Side-chain substitutions in a minibinder against a GnaT family acetyltransferase

The starting design is a 75-residue minibinder that rests two helices against a GnaT family acetyltransferase. Its second helix supplies most of the interface, reaching across helices, strands and loops of the target, while the first adds contacts along the helical part of the site.

Target sequence: MTRSAISLTLRRWQPEGPPSAEALAGLWLRSVRATHDFLDDATIDALHPEVRDQYLHAVALWLAEDEQGRCLGFMGLQACEDGADVAMLFLDPSARGLGVGRRLLDHARALHGRLTVDVNEQNAQAVGFYRHYGFRPTGRSPLDGQGRPYPLLHMALPPSAAA

Starting design: SLSEEEKAELEREKQEIIAEFYELVKPLQEFLAEFREEYGESPEGQRIYRDLFKGIMQMEINFLYYLNQYYKKLQ

Folding the sequences together gives this model.
Amino acid sequence: MTRSAISLTLRRWQPEGPPSAEALAGLWLRSVRATHDFLDDATIDALHPEVRDQYLHAVALWLAEDEQGRCLGFMGLQACEDGADVAMLFLDPSARGLGVGRRLLDHARALHGRLTVDVNEQNAQAVGFYRHYGFRPTGRSPLDGQGRPYPLLHMALPPSAAA
Amino acid sequence: SLSEEEKAELEREKQEIIAEFYELVKPLQEFLAEFREEYGESPEGQRIYRDLFKGIMQMEINFLYYLNQYYKKLQ
């Protein structure tokens, strides 16, 4: 079996060092535009400065970098009592199919055991990714009486039995 | 049907409303950062922070969706 030559380093993001928040928000923008067909461009553009200025700083951000130091993707975690929530997980479109997302989740699982994620149920690619990794649905935020268009699927990954 | 100039004016109106919305969101985001600094080391504080952060983000998405739908209907 031929293995990929790409080696990945996982590290905590330091906001003062490279990459900048602007660079990571750019990665977010490329990722979302490639994968989030259910969001229109106006919504994505309005969220972009919020990601840069607020969301990246609100989580424990882990980077996956190649041997040249290029960030191929990132994951934002919010720790809790016996686990963590995967608040963000975004991959550079050029890095798809290289196992970067799985490597980031493996790292989160090793750190925290139990994981949760909320994913828009319209994002079939992400739902499929999390289900194939082993997350299982635990609930759903249904449309309220006002017909909100972005229902969330709540999913959880139980801790490893060996842990 | 609307002219290109009328559509451009509607787009400017929409952007002004979005800007006003984010001026209201800023104090909430600042409060949340202060809450995390004060209470974020305890498990209950972490859970409350996480839930409030997600709630604000969902409010932003819902607002933008309904606003875009309103302006689409006018065009």

All structures and effects here come from comparing computed models, and none is measured. Each variant is built on the incumbent, the best design so far, and judged against it. Target residues are labelled as such, and all others are the binder's.

The first substitution is Y65→H, where a second-helix tyrosine lies against target loop residues P149 and Y150. The prediction is that it renders the binder more potent than the starting design. Histidine stays against target Y150 and adds a hydrogen bond to it, which probably accounts for the gain. This variant becomes the incumbent.

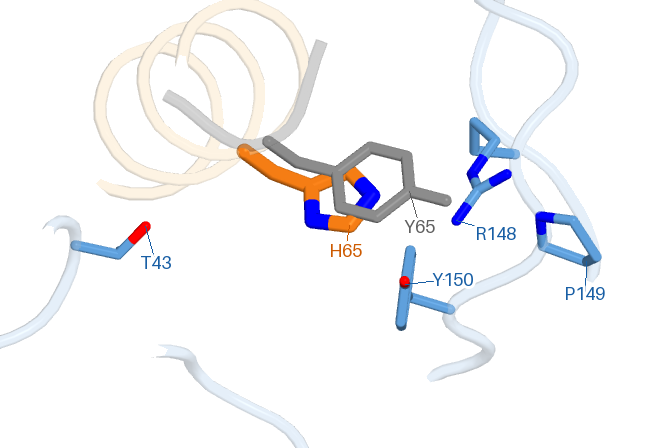
Y65→H beside target R148, P149 and Y150, with the old side chain gray, the new one orange and target residues blue. Here and below, any dashes link polar atoms that lie close in one sampled model; the discussion ignores those that don't recur across predictions.

Consider Y66→A together with N68→Y. In the incumbent, Y66 grazes target G147 and R148, and N68 hydrogen-bonds to target D40. The pair is predicted to hurt binding. A66 meets target R148, while Y68 touches target D40 without the hydrogen bond. Either substitution could be responsible, and neither is kept.

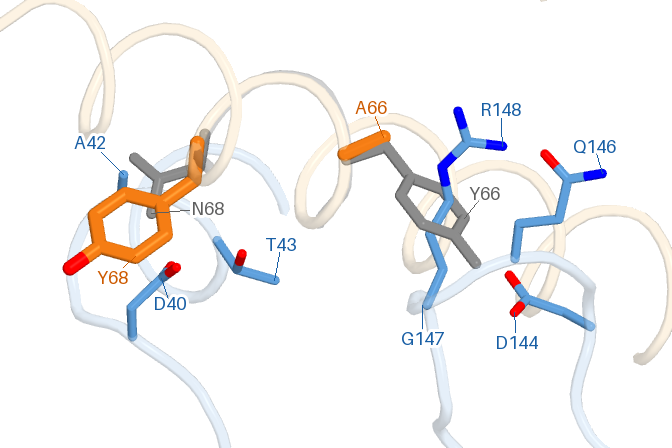
Y66→A and N68→Y with target D40, T43, G147 and R148.

L64 rests on target helix residues T43, A46 and L47. If the binder undergoes L64→M, its complex is expected to form about as readily. Methionine trades target L47 for A42, apparently one nonpolar contact for another, and leucine stays.

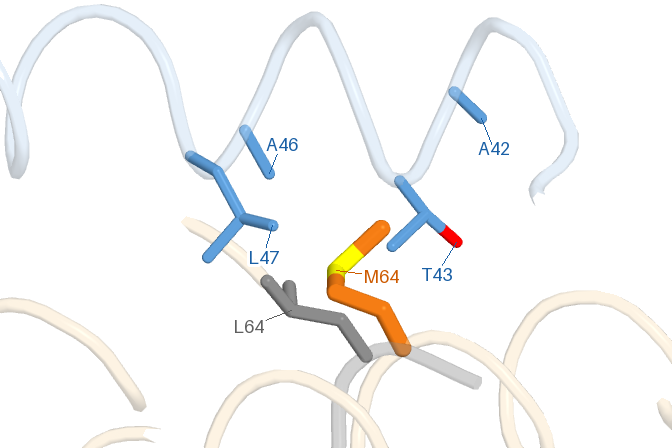
L64→M with target A42, T43, A46 and L47.

On the first helix, Y22→W enlarges a ring that leans on target E50. It improves predicted binding and is carried forward. Tryptophan keeps the same partner, while R36 settles against target A58, E60 meets target E50, and L64 leaves target T43. The benefit may come from this wider adjustment.

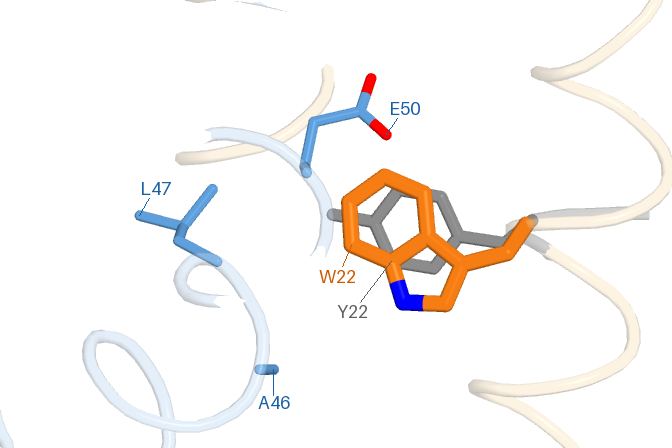
Y22→W with target A46, L47 and E50.

I61→V shortens a second-helix side chain that contacts target L47 and Y150. Checked in silico, it looks neutral. Valine reaches both partners, suggesting that the extra carbon matters little. The incumbent keeps I61.

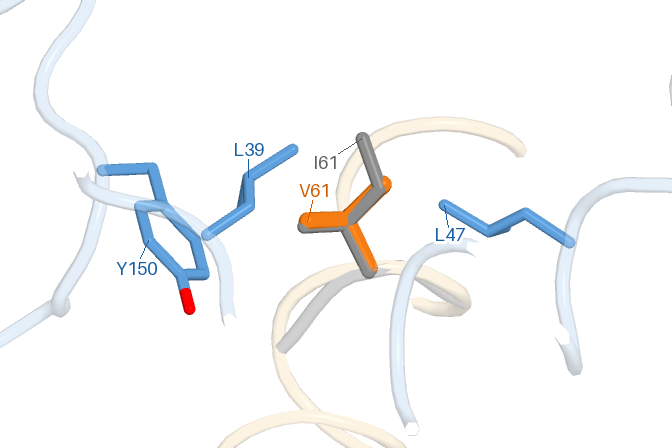
I61→V with target L39, L47 and Y150.

Q29→V replaces a first-helix glutamine that hydrogen-bonds to target E50 and lies against target Q54. In essence, it pushes predicted binding downward. Valine retains only the contact with target Q54, and probably offers too little surface to repay the lost bond. It is set aside.

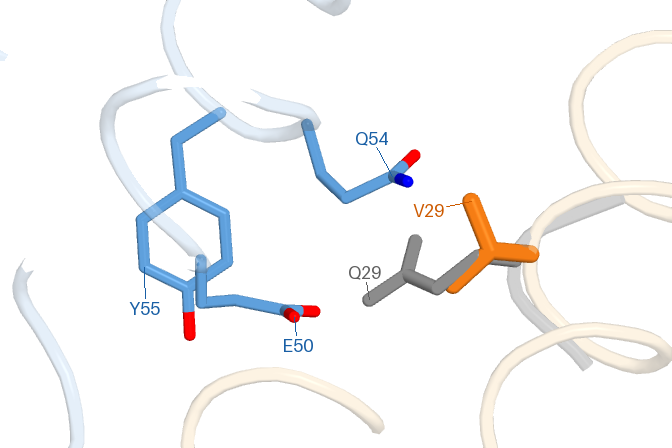
Q29→V with target E50, Q54 and Y55.

K54, midway along the second helix, forms salt bridges with target strand residues D85 and D118. K54→P is predicted to render the binder far less potent. The variant cannot be placed reliably on the target and is dropped. Proline removes the positive charge and tends to disrupt helices, and either effect could be to blame.

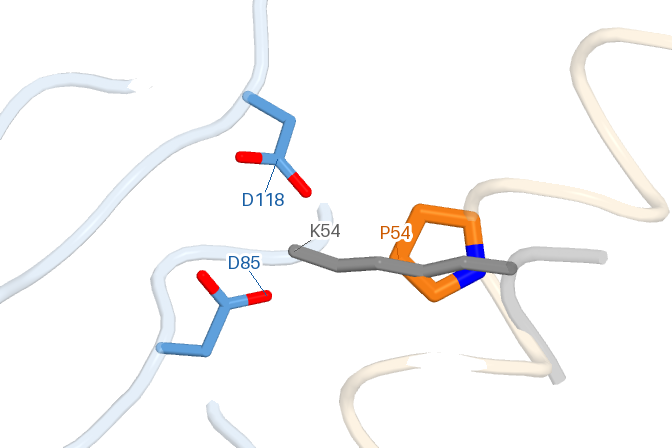
K54→P with target D85 and D118.

Now take N68→W, where the incumbent's asparagine touches target A42 and hydrogen-bonds to target T43. The substitution hurts modelled binding. Tryptophan instead lies against target D40 and bonds to it. A bulky ring may fit poorly beside the target helix, which would also agree with the earlier tyrosine variant. N68 stays.

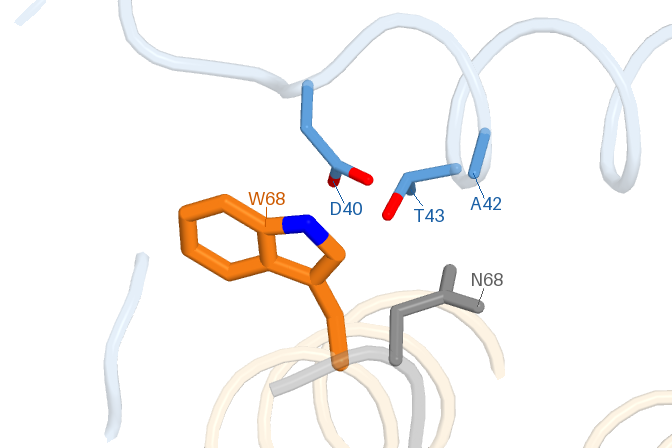
N68→W with target D40, A42 and T43.

L64 now sits on target A46 and L47. With L64→Y, the complex is expected to form far less readily. Tyrosine keeps both contacts, adds target T43 and hydrogen-bonds to target E50, while E60 loses its packing there. The added contacts do not explain the drop, though a rigid ring may crowd a space that accepts leucine or methionine. The incumbent stands.

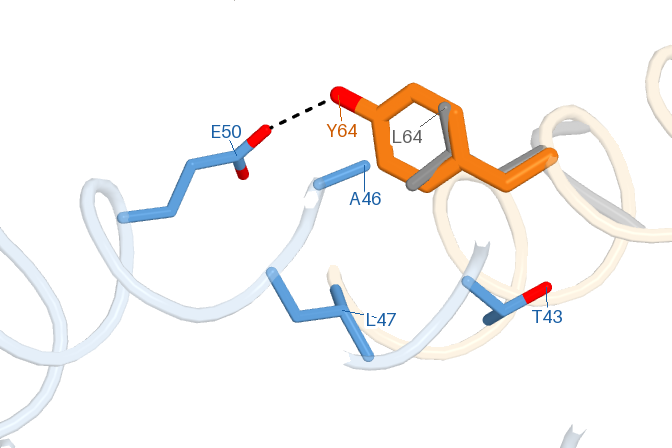
L64→Y with target T43, A46, L47 and E50.

E60→H changes a second-helix glutamate that hydrogen-bonds to target Y55 but presses against the like charge of target E50. It greatly weakens predicted binding and is not kept. Histidine bonds to target E50, but the bond to target Y55 disappears, as does the one from Q29 to target E50. These losses plausibly outweigh any relief from repulsion.

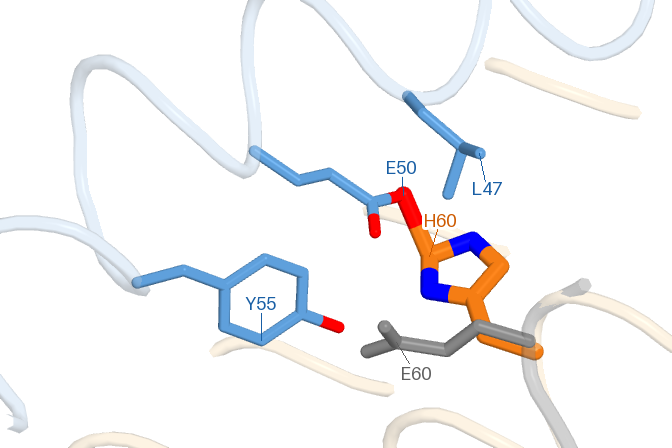
E60→H with target L47, E50 and Y55.

Q29→F puts an aromatic ring in place of the amide that bonds to target E50 and touches target Q54. In silico, it looks like a large upgrade. Phenylalanine covers target Q54 and Y55, while F53, E60 and L64 gain packing against target V59, Y55 and T43, respectively. The ring probably buries surface that valine could not reach. This is the new incumbent.

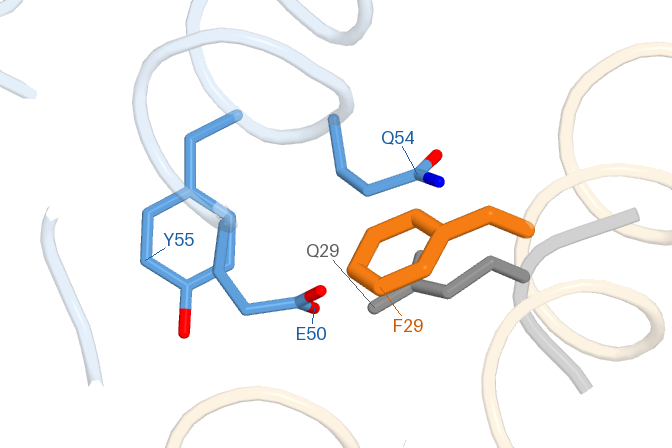
Q29→F with target E50, Q54 and Y55.

The next variant combines W22→Y with E60→S. W22 lies on target A46 and E50, while E60 contacts target E50 and bonds to target Y55. Together they push predicted binding upward, and both are carried forward. The restored tyrosine bonds to the backbone of target A46 and rests on target P49 and E50, and serine bonds to target E50. Replacing a repelling charge with a small hydrogen-bond donor is a plausible benefit, but the pair does not isolate it.

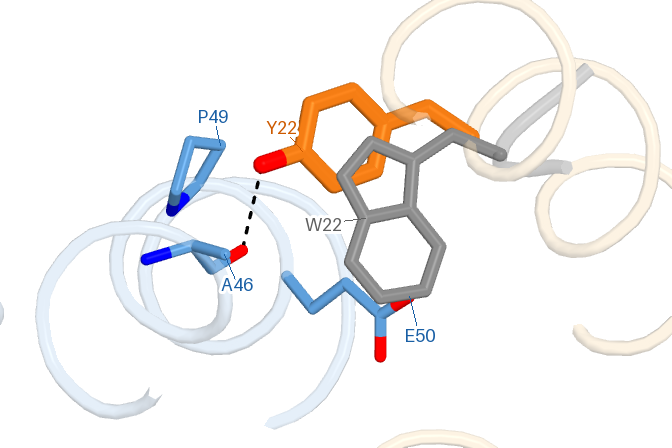
W22→Y with target A46, P49 and E50.

Q58→Y alters a second-helix residue lying against target R148. The modelled binder is about as potent as the incumbent. Tyrosine contacts target L152 instead, seemingly an even exchange, so Q58 remains.

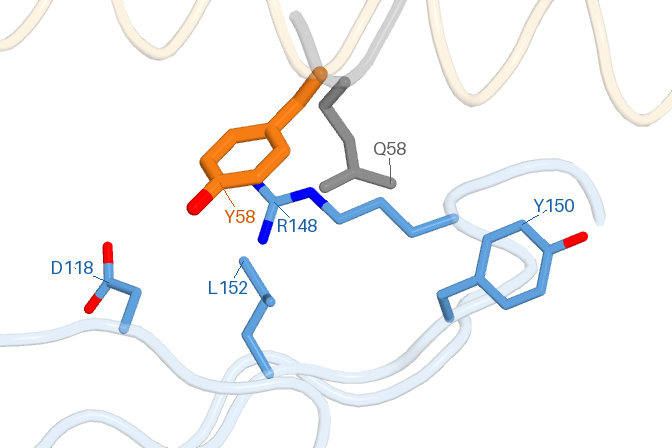
Q58→Y with target D118, R148, Y150 and L152.

Consider next Y49→S with Q58→F. Y49 bonds to the backbone of target A58 and leans on target Q78, and Q58 touches target R148. The pair leaves predicted binding essentially unchanged. Serine only brushes target Q78, but phenylalanine spans target R148 and L152, and R36 gains a bond to target Q78. Gains may offset losses, and neither substitution is adopted.

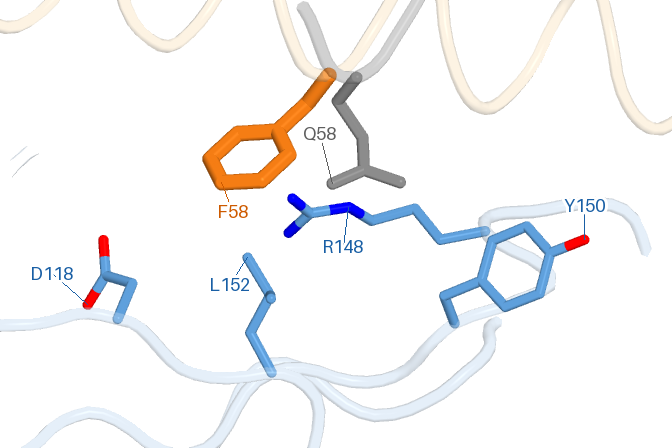
Q58→F with target D118, R148, Y150 and L152.

K26 on the first helix scarcely reaches target Q54, and L64 covers target A46 and L47. If the binder undergoes K26→Q and L64→M, the complex is expected to form about as readily. Glutamine remains peripheral, and methionine holds only target A46. A flexible nonpolar chain again seems tolerable at position 64, but the incumbent is unchanged.

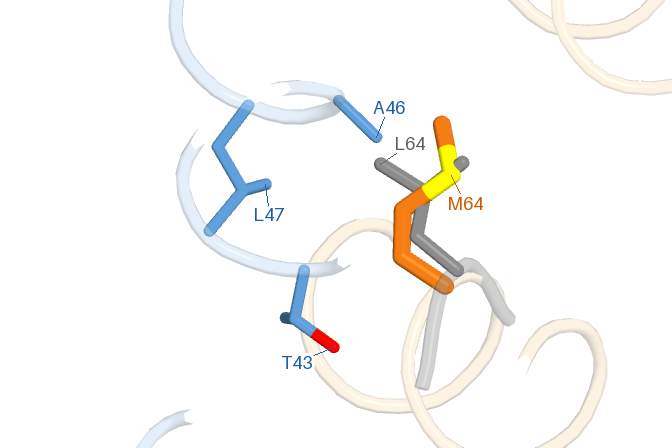
L64→M with target T43, A46 and L47.

N68→I removes the amide that touches target A42 and bonds to target T43. It has no clear effect on computed binding. Isoleucine lies against both residues, and K72 gains a salt bridge with target D40, perhaps compensating for the lost bond. N68 is retained.

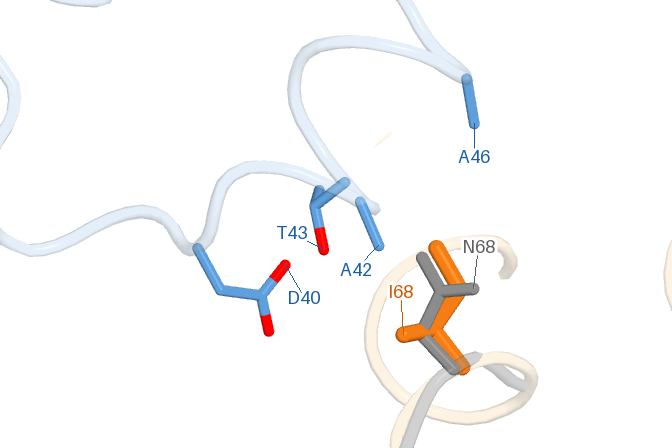
N68→I with target D40, A42, T43 and A46.

S60→Y replaces the serine bonded to target E50. Checked computationally, it looks like a downgrade. Tyrosine contacts target L47 and E50 and bonds to the backbone of target A46, while Y22 gives up that backbone for target D53. Like histidine here, the ring seems to disturb its neighbours' bonds. Serine stays.

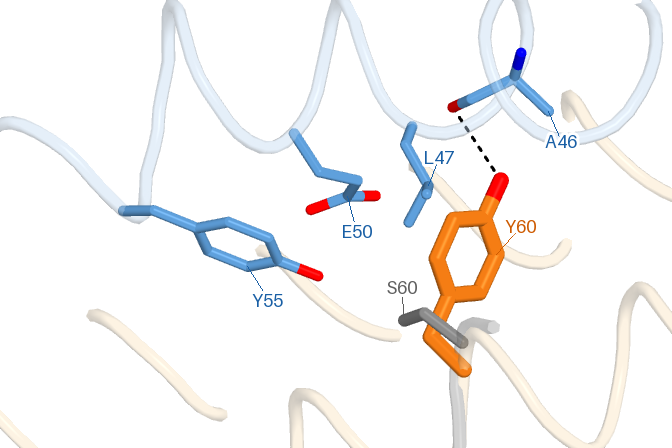
S60→Y with target A46, L47, E50 and Y55.

E20→R reverses the charge of a first-helix residue with no stable target contact. In effect, it moves predicted binding neither way. Arginine finds no lasting partner either, which likely explains the result, and it is not adopted.

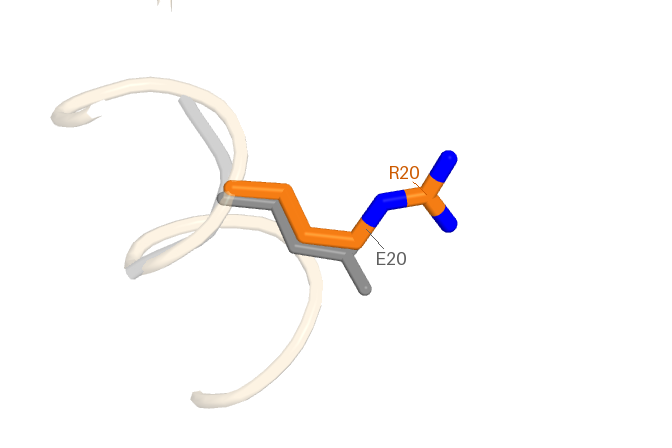
E20→R, with no target residue near enough to draw.

F29→Q returns glutamine to the position where phenylalanine covers target Q54, Y55 and A58. It is predicted to render the binder far less potent. Of those partners glutamine keeps only target Q54, and Y22 loses its bond to target A46. The reversal supports the inference that the ring steadies this region, and F29 stays.

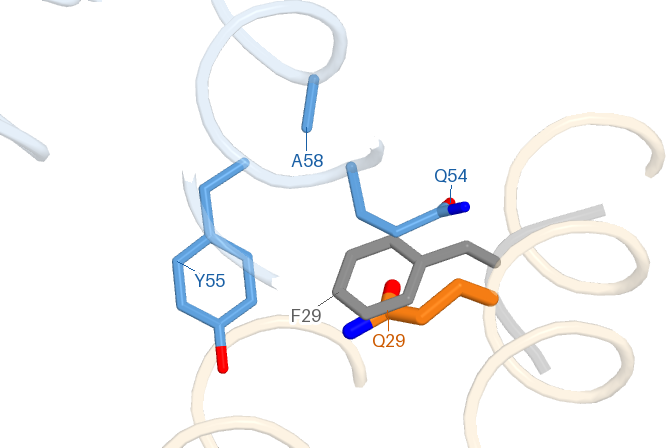
F29→Q with target Q54, Y55 and A58.

The best design overall carries Q29→F, E60→S and Y65→H, with position 22 back at tyrosine. It ranks far above the start, and its interface is predicted with confidence.

Final design: SLSEEEKAELEREKQEIIAEFYELVKPLFEFLAEFREEYGESPEGQRIYRDLFKGIMQMSINFLHYLNQYYKKLQ

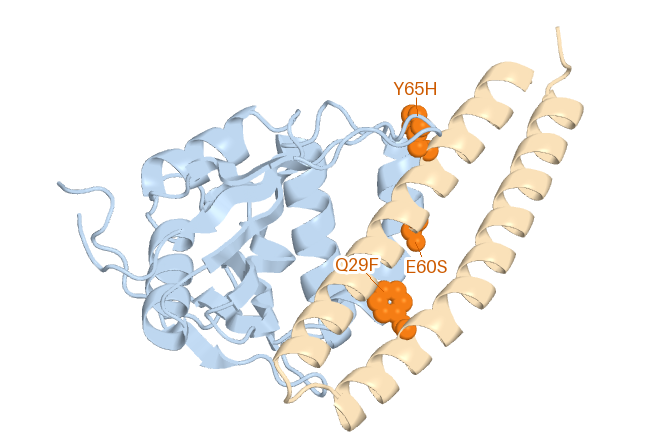
The final complex, with the target pale blue, the binder pale orange and side chains that differ from the start as orange spheres.

Against this target, the predictions favor phenylalanine at binder position 29, joining F53 and M57 around target Y55, and a hydrogen-bonding histidine at 65 beside target Y150. They favor keeping lysine at 54 opposite the acidic target pair D85 and D118. Near target E50, the preferred combination is a small, neutral serine at 60 with tyrosine at 22. Positions 61 and 64 suit nonpolar chains of moderate size, 68 accepts asparagine or isoleucine, and 20, 26 and 58 tolerate the changes tried. The predictions argue against proline at 54, valine or glutamine at 29, and rings at 60, 64 or 68, even where those rings make new hydrogen bonds.